Q: The target is a phasin protein from Spirosoma endophyticum, and the binder is a 74-residue minibinder.
Target sequence: MDTTLNSIHMKNVRVGNHPFMDQSLIAKINSANVALQQLQPINGPTALIVSYVQIKTFCLDLLQANPDNPSFIQAFDMLNEANWKIASPMLDFYESKRVKSYQEAFSQLKATTQAAVTVLTQ
Starting binder sequence: EVEKFLKSKEGGRKLFRIFAESTKEEIQKLLDSINYESKEEYFSIFKDILIRLLGSGNIEAFEQLLKIYKEERS

Co-folded model of the target and the binder:
């Protein structure tokens, strides 16, 4: 019991200079991801990008407070790489050229964001 | 070399907040400061910067510079 509680406590409170800040950030990330996963292509690319960047910002704050945490490193890097995977279709959509590529990039960014958030809790 | 940095993990971590707060004018100065070997390299780096601006949520600078990018490519 003490080892199990200590493990849970260390996951939730020992990381960073402000353990309750880390839990607050994780809660914000989870809440923002719920909202992001409800977005649909008809909501437009700006709504998706703003939501994705909010999550990316919280993830970076978490990583900067805990620079050696491998899950936080991986989660931020996954979000960073998603930028490149979807960039050309999103560029095309801001130019109003290709709807199918946009829908695929929209879905891909949502999926990658969910995967990054899942990695954070490992 | 510049394009490698823009595409790298280190680039993403360092540039995210910088590009989130950059103006169109600051990005133009950055583009002007780079020594390009060809017009093809110029447009490739410009595109990579646009991608970073979008990924930083700087929609205002992104849209302004995308317009310039399209005009220069035509």
């Amino acid at each position: 019991m003490d080892t199990t509680l200590n493990s849970i406590h260390m996951k939730n409170v020992r990381v960073g200079n402000h353990p309750f800040m880390d839990q607050s950030l994780i809660a914000k990330i989870n809440s923002a991801n719920v909202a992001l996963q409800q977005l649909q292509p008809i909501n437009g690319p700006t709504a998706l990008i703003v939501s994705y960047v909010q999550i990316k910002t919280f993830c970076l704050d978490l990583l900067q407070a805990n620079p050696d945490n491998p899950s936080f490193i991986q989660a931020f890097d996954m979000l960073n790489e998603a930028n490149w995977k979807i960039a050309s279709p999103m560029l095309d959509f801001y130019e109003s050229k290709r709807v199918k590529s946009y829908q695929e990039a929209f879905s891909q960014l949502k999926a990658t964001t969910q995967a990054a958030v899942t990695v954070l809790t490992q | 070399e510049v394009e490698k940095f823009l595409k790298s993990k280190e680039g993403g971590r360092k540039l995210f907040r910088i590009f989130a707060e950059s103006t169109k004018e600051e990005i133009q100065k950055l583009l002007d400061s780079i020594n390009y070997e060809s017009k093809e390299e110029y447009f490739s780096i410009f595109k990579d910067i646009l991608i970073r601006l979008l990924g930083s949520g700087n929609i205002e600078a992104f849209e302004q510079l995308l317009k310039i990018y399209k005009e220069e490519r035509s």
Each effect discussed here comes from how a structure prediction model rates the interface; the structures are computed too, and no experiment has confirmed any of it. The starting binder is the first working design. In step 1, would Phe16→Ile/Gly55→Gln/Phe62→Arg be a predicted gain or loss for binding to the target?

A: A loss, and a large one in the predictions. In the working design, the binder's Phe16, on helix 2, lies against the target's Val53, Lys56, Thr57 and Leu60. Gly55, on helix 4, makes backbone hydrogen bonds to Lys56 and Asn83, and Phe62, on helix 5, rests on Leu91 and Tyr94. With all three changed, the model no longer places the binder reliably, so there are no new contacts to read. One likely factor is that Arg62 puts a charge where an aromatic ring met a largely nonpolar patch, but the three mutations can't be separated. The working design stays as it is.

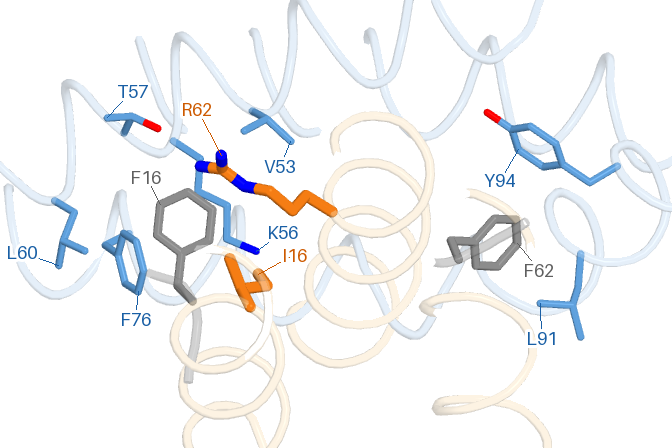
Phe16→Ile and Phe62→Arg laid onto the earlier design's pose, old side chains gray and new ones orange, with the target's Val53, Lys56, Thr57, Leu60, Phe76, Leu91 and Tyr94 in blue. Here and below, any dashes link polar atoms that lie close in one sampled model; a bond that most other predictions lack is treated as absent in the text.

Q: Step 2 is Ile51→Tyr/Gly55→Tyr/Gly57→Phe. Does it hurt the binder's predicted binding?

A: Yes, the model expects a large loss. Ile51, on the binder's helix 4, sits against the target's Asn83, Trp84 and Ala87 and makes a backbone hydrogen bond to Asn83. Gly55 is one turn further along the helix, and Gly57, in the loop that follows, only grazes Ile49 and Val53. Again the model finds no placement it trusts. Three large rings replacing two glycines and an isoleucine probably crowd a closely fitted surface, though which one matters most is unknown. The mutations are dropped.

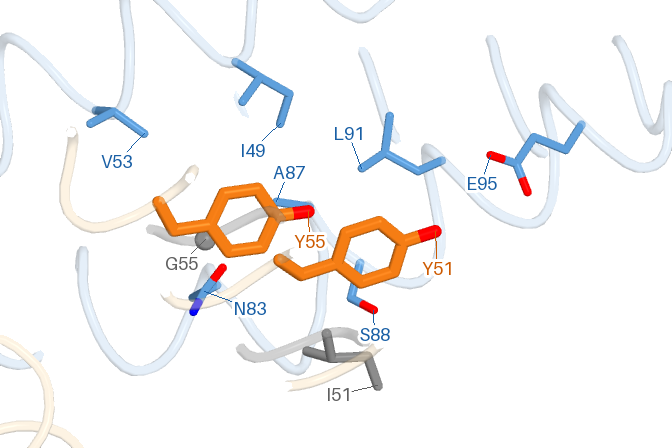
Gly55→Tyr and Ile51→Tyr beside the target's Ile49, Val53, Asn83, Ala87, Ser88, Leu91 and Glu95.

Q: For step 3, is the Leu6→Trp/Arg13→Thr/Phe62→Ile variant a stronger or weaker predicted binder than the working design?

A: Weaker, by a wide margin in the model. Leu6, on the binder's helix 1, lightly touches the target's Trp84, while Arg13, on helix 2, lies on Phe76 and forms a salt bridge with Asp77. In the variant the whole binder shifts. Trp6 and Thr13 have no lasting contact with the target, and Ile62 now meets Val53 instead of Leu91 and Tyr94. Contacts from Lys7 to Trp84 and from Lys9 to Asp77 also go. Threonine has no charge to pair with Asp77, which may contribute, but the mutations come as a set. The working design is unchanged.

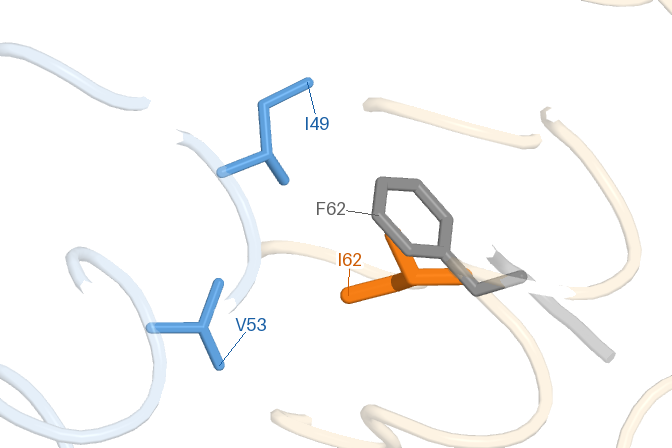
Phe62→Ile, with the old binder laid onto the new pose, near the target's Ile49 and Val53.

Q: Step 4 is a single mutation, Gly55→Thr. Can I order it without worrying about losing binding?

A: No, predicted binding drops. Thr55 keeps the backbone hydrogen bond to the target's Lys56, and it adds contact with Tyr52 and Asn83 plus a side-chain hydrogen bond to Asn83. Yet the glycine's backbone bond to Asn83 is gone, and so is the one from the neighboring Ile51. The likely reason is bulk: even a small side chain here seems to disturb the close backbone approach. Glycine stays in the working design.

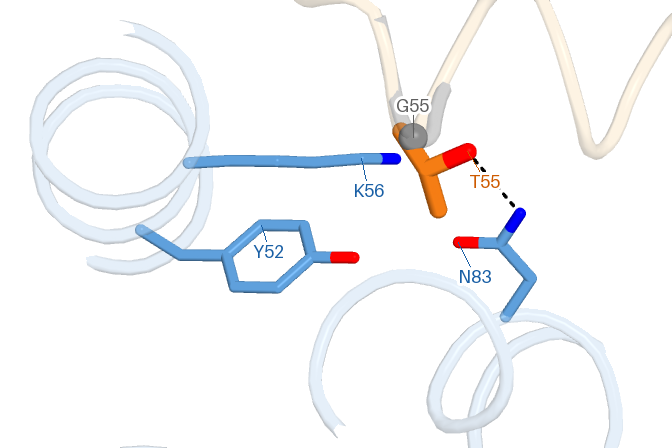
Gly55→Thr beside the target's Tyr52, Lys56 and Asn83.

Q: If it isn't too much trouble, could you let me know whether step 5, Gly12→Ser/Lys47→Leu/Lys70→Ala, is likely to hurt the interaction with the target?

A: Yes, the model predicts a large loss. Gly12, on the binder's helix 2, only skims the target's Phe76 and Asn80, and Ser12 does little more. On helix 4, Leu47 still covers Leu91 as Lys47 did. On helix 5, Lys70 lies along Glu95, whereas Ala70 scarcely reaches it. Arg52 also loses its hydrogen bond to Asn80. Removing a positive charge beside Glu95 is a plausible cost, but the trio hides each mutation's share. None is kept.

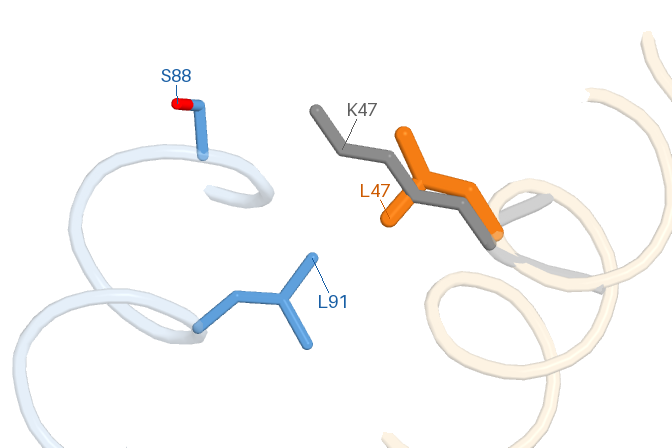
Lys47→Leu beside the target's Ser88 and Leu91.

Q: Step 6, true or false: the Lys7→Asp/Arg17→Lys variant is predicted to bind the target less tightly than the working design does.

A: True, and the predicted drop is large. Lys7, on the binder's helix 1, rests on the target's Trp84, and Asp7 has no steady contact there. Arg17, on helix 2, lies on Leu60, pairs with Asp61 and hydrogen-bonds to Gln64, whereas Lys17 is left with only a light touch on Gln64. Arg52 loses its hydrogen bond to Asn80 as well. Lysine is still positive, so the charge reversal at position 7 may matter more, but this pair can't settle that. The working design keeps Lys7 and Arg17.

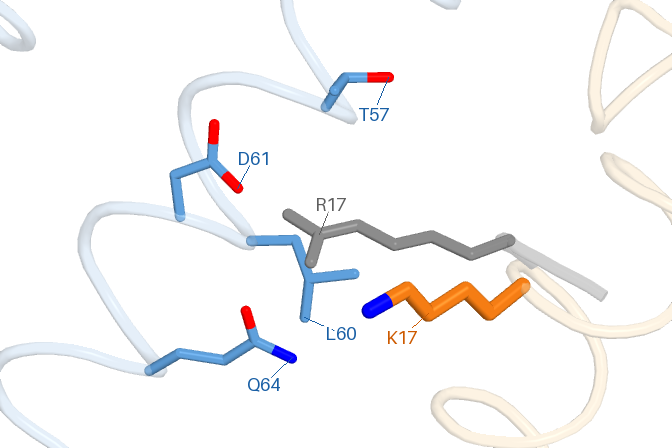
Arg17→Lys beside the target's Thr57, Leu60, Asp61 and Gln64.

Q: In step 7, would Gly55→Ala be a predicted gain or loss?

A: A loss. Ala55 touches the target's Asn83, but the backbone hydrogen bonds from position 55 to Lys56 and Asn83 both vanish, along with Ile51's to Asn83. New contacts from Lys9 to Glu81 and from Leu66 to Leu91 don't make up for this in the prediction. Alanine adds just one methyl group, so the inference is that there is very little spare room here. The glycine remains.

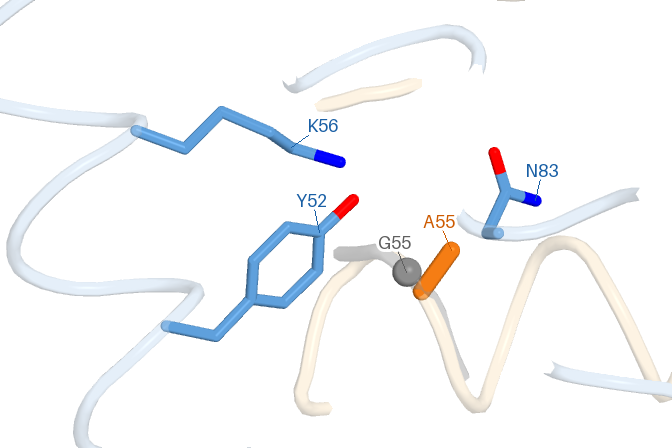
Gly55→Ala beside the target's Tyr52, Lys56 and Asn83.

Q: Step 8 is Phe16→His. Does it hurt the binder's predicted binding?

A: No, it helps, according to the model. His16 gives up the phenylalanine's contact with the target's Val53 but still lies on Lys56 and Leu60, and it gains a hydrogen bond to Thr57. Elsewhere, Ser8 picks up a backbone hydrogen bond to Asn80, and Ile51 reaches Leu91. Histidine probably suits this mixed patch because it is a flat ring that is also polar. The mutation is carried forward, so the working design now has His16.

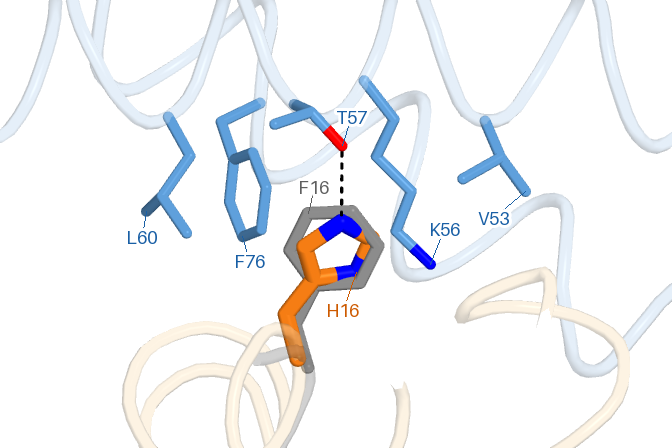
Phe16→His beside the target's Val53, Lys56, Thr57, Leu60 and Phe76.

Q: For step 9, is the Leu6→Ile variant a stronger or weaker predicted binder than the working design?

A: Neither; the model puts it about level. Ile6 sits more firmly on the target's Trp84 than Leu6 does, while Ser8 loses its backbone hydrogen bond to Asn80. The two side chains are equally greasy and the same size, which fits a small effect. With no clear advantage, the mutation isn't adopted, and Leu6 stays.

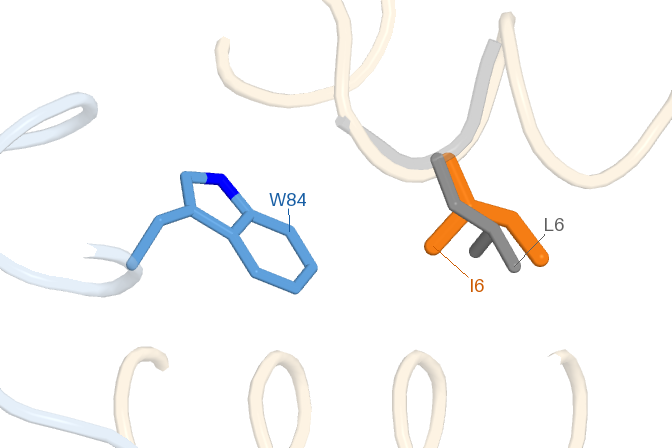
Leu6→Ile beside the target's Trp84.

Q: Step 10 is Arg52→Phe/Leu54→Phe. Can I order it without worrying about losing binding?

A: No, binding is predicted to fall. Arg52, on the binder's helix 4, covers the target's Trp84 and hydrogen-bonds to Asn80, though it also sits near the like-charged Lys56. Phe52 keeps only the Trp84 contact. Leu54 nestles against Ile49 and Tyr94; Phe54 keeps Ile49 but trades Tyr94 for Ala87 and Leu91. Arg17 loses Leu60, and Lys47 loses Leu91. Phenylalanine can't replace the side-chain hydrogen bond to Asn80, which may be part of the cost, but the two mutations aren't separated. Both are discarded.

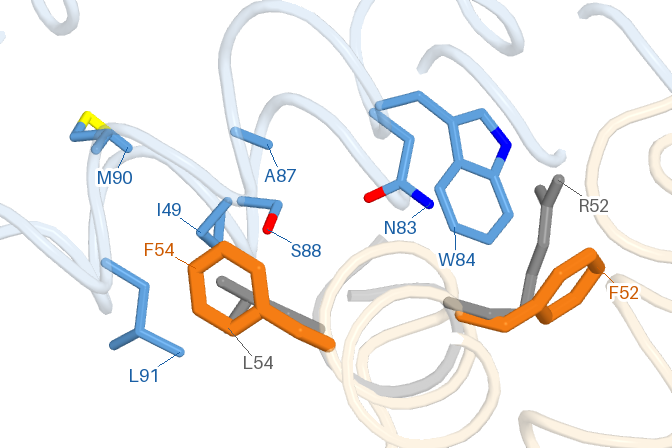
Leu54→Phe and Arg52→Phe beside the target's Ile49, Asn83, Trp84, Ala87, Ser88, Met90 and Leu91.

Q: Could you let me know whether step 11, Arg17→Lys/Arg52→Gln, is likely to hurt the interaction with the target?

A: No, it should actually help, by the model's estimate. This time Lys17 keeps everything Arg17 had: contact with the target's Leu60, the salt bridge with Asp61 and the hydrogen bond to Gln64. Gln52 only brushes Asn80, Asn83 and Trp84, and a few contacts from Ser8, Ile51 and Gly55 disappear. The gain may come from removing a positive charge near Lys56, although the pair is tested only together. Both mutations enter the working design.

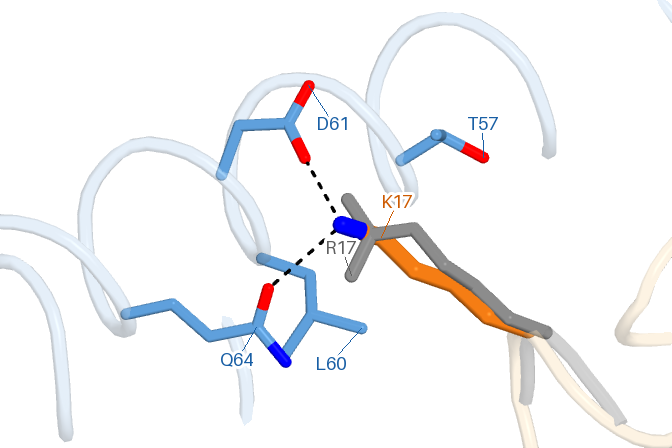
Arg17→Lys beside the target's Thr57, Leu60, Asp61 and Gln64.

Q: Step 12, true or false: the Ser8→Asp variant is predicted to bind the target less tightly than the working design does.

A: True, it is predicted to bind less tightly. Position 8 lies in the loop between the binder's first two helices, and either residue merely skims the target's Asn80. Leu66 even gains contact with Tyr94. The contacts don't explain the drop, so the reason stays open. Ser8 is retained.

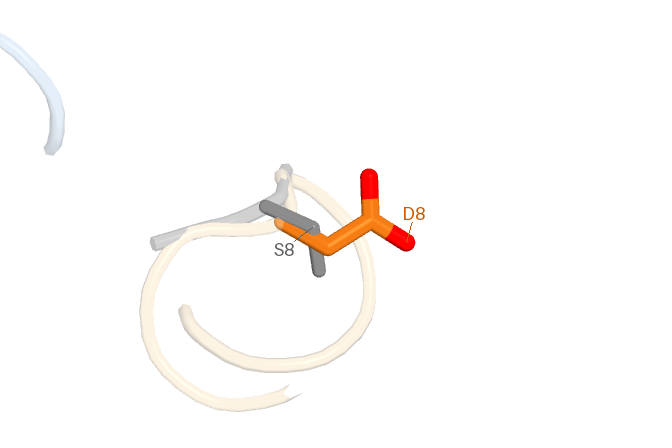
Ser8→Asp, with no target residue close enough to be drawn.

Q: In step 13, would Gln52→Trp be a predicted gain or loss?

A: A loss. Trp52 settles firmly on the target's Trp84, where Gln52 only brushes it. But the neighboring Ile51 loses its backbone hydrogen bond to Asn83 and its contact with Ala87, gaining only some contact with Asn83's side. The likely reading is that a bulky ring at 52 wins its own contact at its neighbor's expense. Gln52 stays.

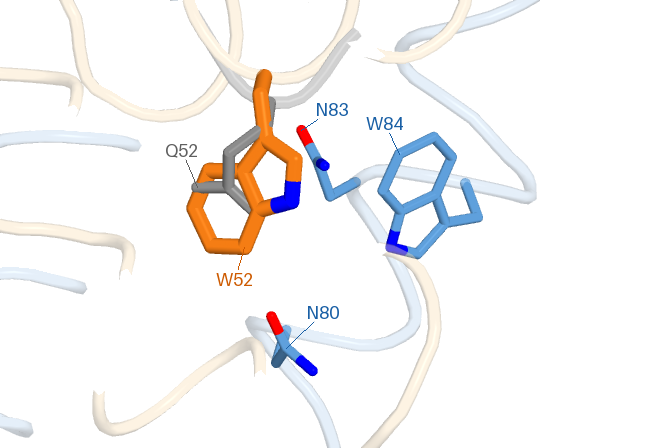
Gln52→Trp beside the target's Asn80, Asn83 and Trp84.

Q: Step 14 is Lys7→Arg/Asp32→Glu. Does it hurt the binder's predicted binding?

A: No, predicted binding is essentially unchanged. Arg7 lies on the target's Trp84 just as Lys7 does. Position 32, on the binder's helix 3, has no steady contact with the target before or after. Both swaps preserve charge, which fits the flat result. Neither is carried forward.

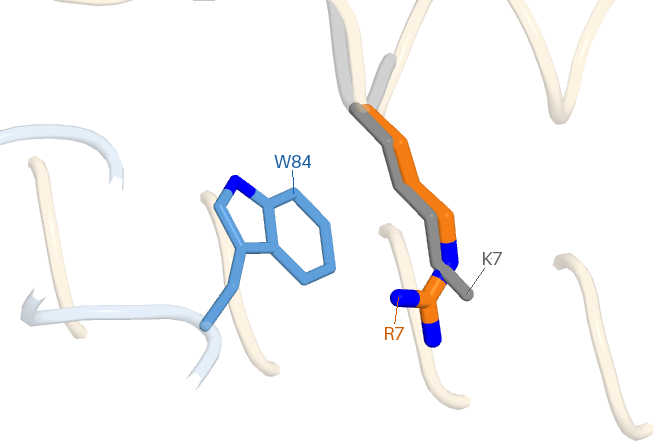
Lys7→Arg, with the old binder laid onto the new pose, beside the target's Trp84.

Q: For step 15, is the Lys7→Arg/Phe43→Leu/Lys47→Arg variant a stronger or weaker predicted binder than the working design?

A: Stronger, in the model's view. Arg7 again keeps the contact with the target's Trp84. Position 43, on the binder's helix 4, doesn't steadily touch the target with either residue. Arg47 still covers Leu91 and adds a hydrogen bond to Ser88, while Leu66 gains contact with Tyr94 and Glu95. The new hydrogen bond is a reasonable candidate for the gain, but nothing isolates it from the other two mutations. All three join the working design.

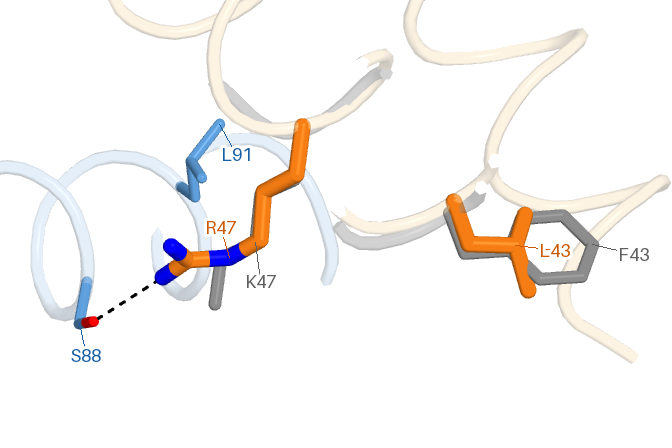
Lys47→Arg and Phe43→Leu beside the target's Ser88 and Leu91.

Q: Step 16 is Ile59→Val. Can I order it without worrying about losing binding?

A: No, binding is predicted to drop. Ile59, at the binder's helix 5, makes light contact with the target's Thr46, Ile49 and Tyr94; Val59 touches only Thr46, and lightly. Valine is one carbon shorter, so it probably fills this greasy spot less well. Ile59 stays.

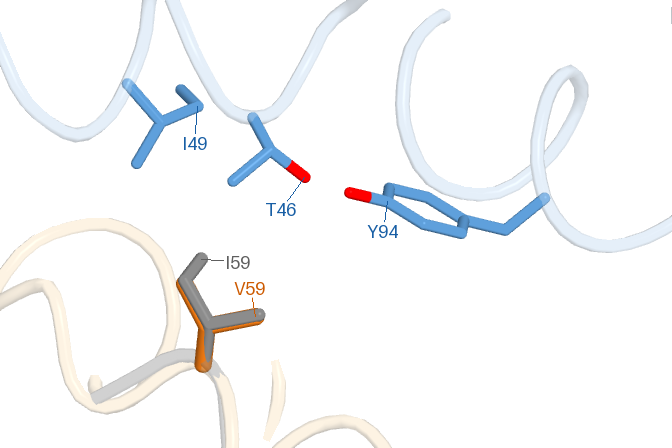
Ile59→Val beside the target's Thr46, Ile49 and Tyr94.

Q: Is step 17, Arg7→Glu/Gly12→Ala, likely to hurt the interaction with the target?

A: Yes, the model expects it to. Glu7 still lies on the target's Trp84, Ala12 makes fuller contact with Asn80, and Lys9 gains a salt bridge with Asp77. Gln52 also sits more firmly on Trp84, and the one listed loss is Ile51's contact with Leu91. On contacts alone this looks no poorer, so they don't account for the drop. Arg7 and Gly12 remain.

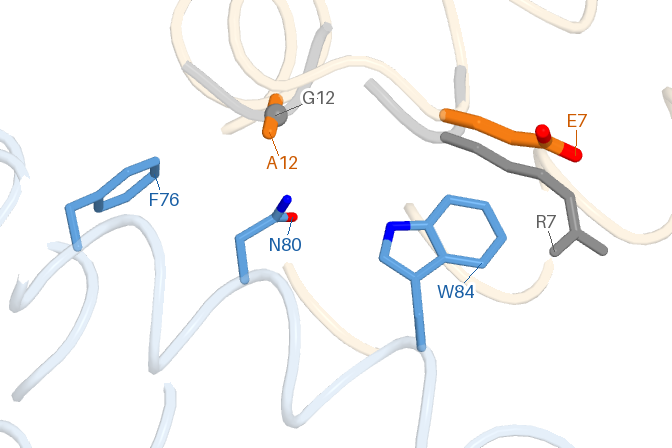
Gly12→Ala and Arg7→Glu beside the target's Phe76, Asn80 and Trp84.

Q: Step 18, true or false: the Arg7→Ala/His16→Asp variant is predicted to bind the target less tightly than the working design does.

A: True, and by a large margin. The mutations take away Arg7's contact with the target's Trp84 and His16's contacts with Lys56, Thr57 and Leu60, including the hydrogen bond to Thr57. The model can't settle on a placement for the result. Aspartate has no ring to cover Leu60, which may be part of it, but the pair can't be split. Both are rejected.

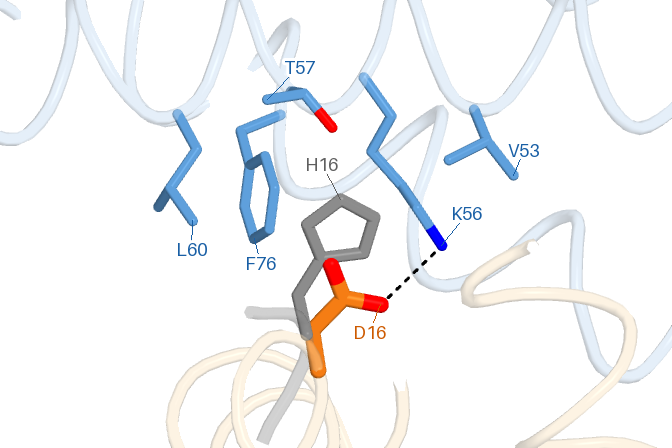
His16→Asp beside the target's Val53, Lys56, Thr57, Leu60 and Phe76.

Q: In step 19, would Arg7→Asn/Arg13→Phe be a predicted gain or loss?

A: A loss, again a large one. In the working design, Arg13 lies on the target's Leu63 and Phe76 and forms a salt bridge with Asp77. Phenylalanine could suit the greasy neighbors but can't pair with Asp77, a likely cost. The binder has no dependable placement here, and Arg7→Asn changes at the same time, so the blame can't be assigned. The working design stands.

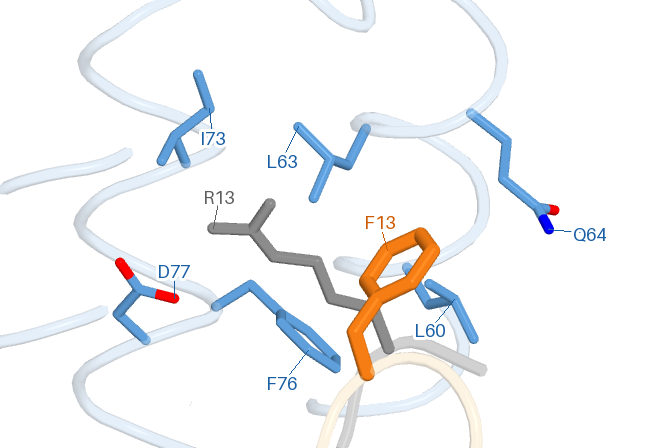
Arg13→Phe beside the target's Leu60, Leu63, Gln64, Ile73, Phe76 and Asp77.

Q: Which design is best overall, and how does it compare with the start?

A: It is the working design from step 15, carrying Lys7→Arg, Phe16→His, Arg17→Lys, Phe43→Leu, Lys47→Arg and Arg52→Gln. The model rates it far better than the starting binder, with a confidently predicted interface.
Final binder sequence: EVEKFLRSKEGGRKLHKIFAESTKEEIQKLLDSINYESKEEYLSIFRDILIQLLGSGNIEAFEQLLKIYKEERS

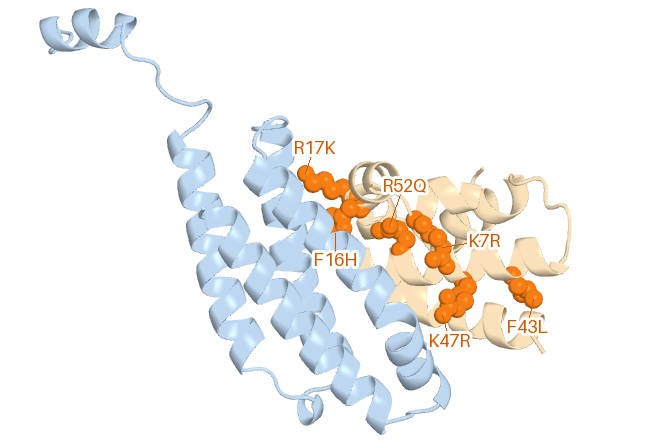
The whole final complex, target pale blue and binder pale orange, with the side chains that differ from the start as orange spheres.

Q: So what does this target want from a binder?

A: The predictions favor a greasy center ringed by well-placed polar and positive groups. The clearest lesson is at binder position 55: keep glycine, since alanine and threonine each lower predicted binding on their own, and larger residues appear only in sets that fail badly. Next to it, Ile51 and Leu54 supply the nonpolar contacts around the target's Ile49, Trp84, Ala87 and Tyr94, and isoleucine beats valine at 59. Phe62 covers Leu91 and Tyr94, and both sets that replace it do poorly, though never in isolation.

Position 16 favors histidine, a ring that can also hydrogen-bond to Thr57. At 52, glutamine is preferred to tryptophan, so more contact with Trp84 isn't automatically better. Positive side chains suit the edge: Arg13 near Asp77, Lys17 near Asp61, Lys70 near Glu95, and lysine or arginine at 7 over Trp84. Arg47 adds a hydrogen bond to Ser88. The evidence for these charged positions comes from combined mutations, so it is suggestive rather than settled.

What to avoid, on these predictions, is bulk at 55, large aromatic rings at 52, and aspartate at 8. Swapping out the positive residues at 7 and 13 also looks risky, since every set that does so loses predicted binding.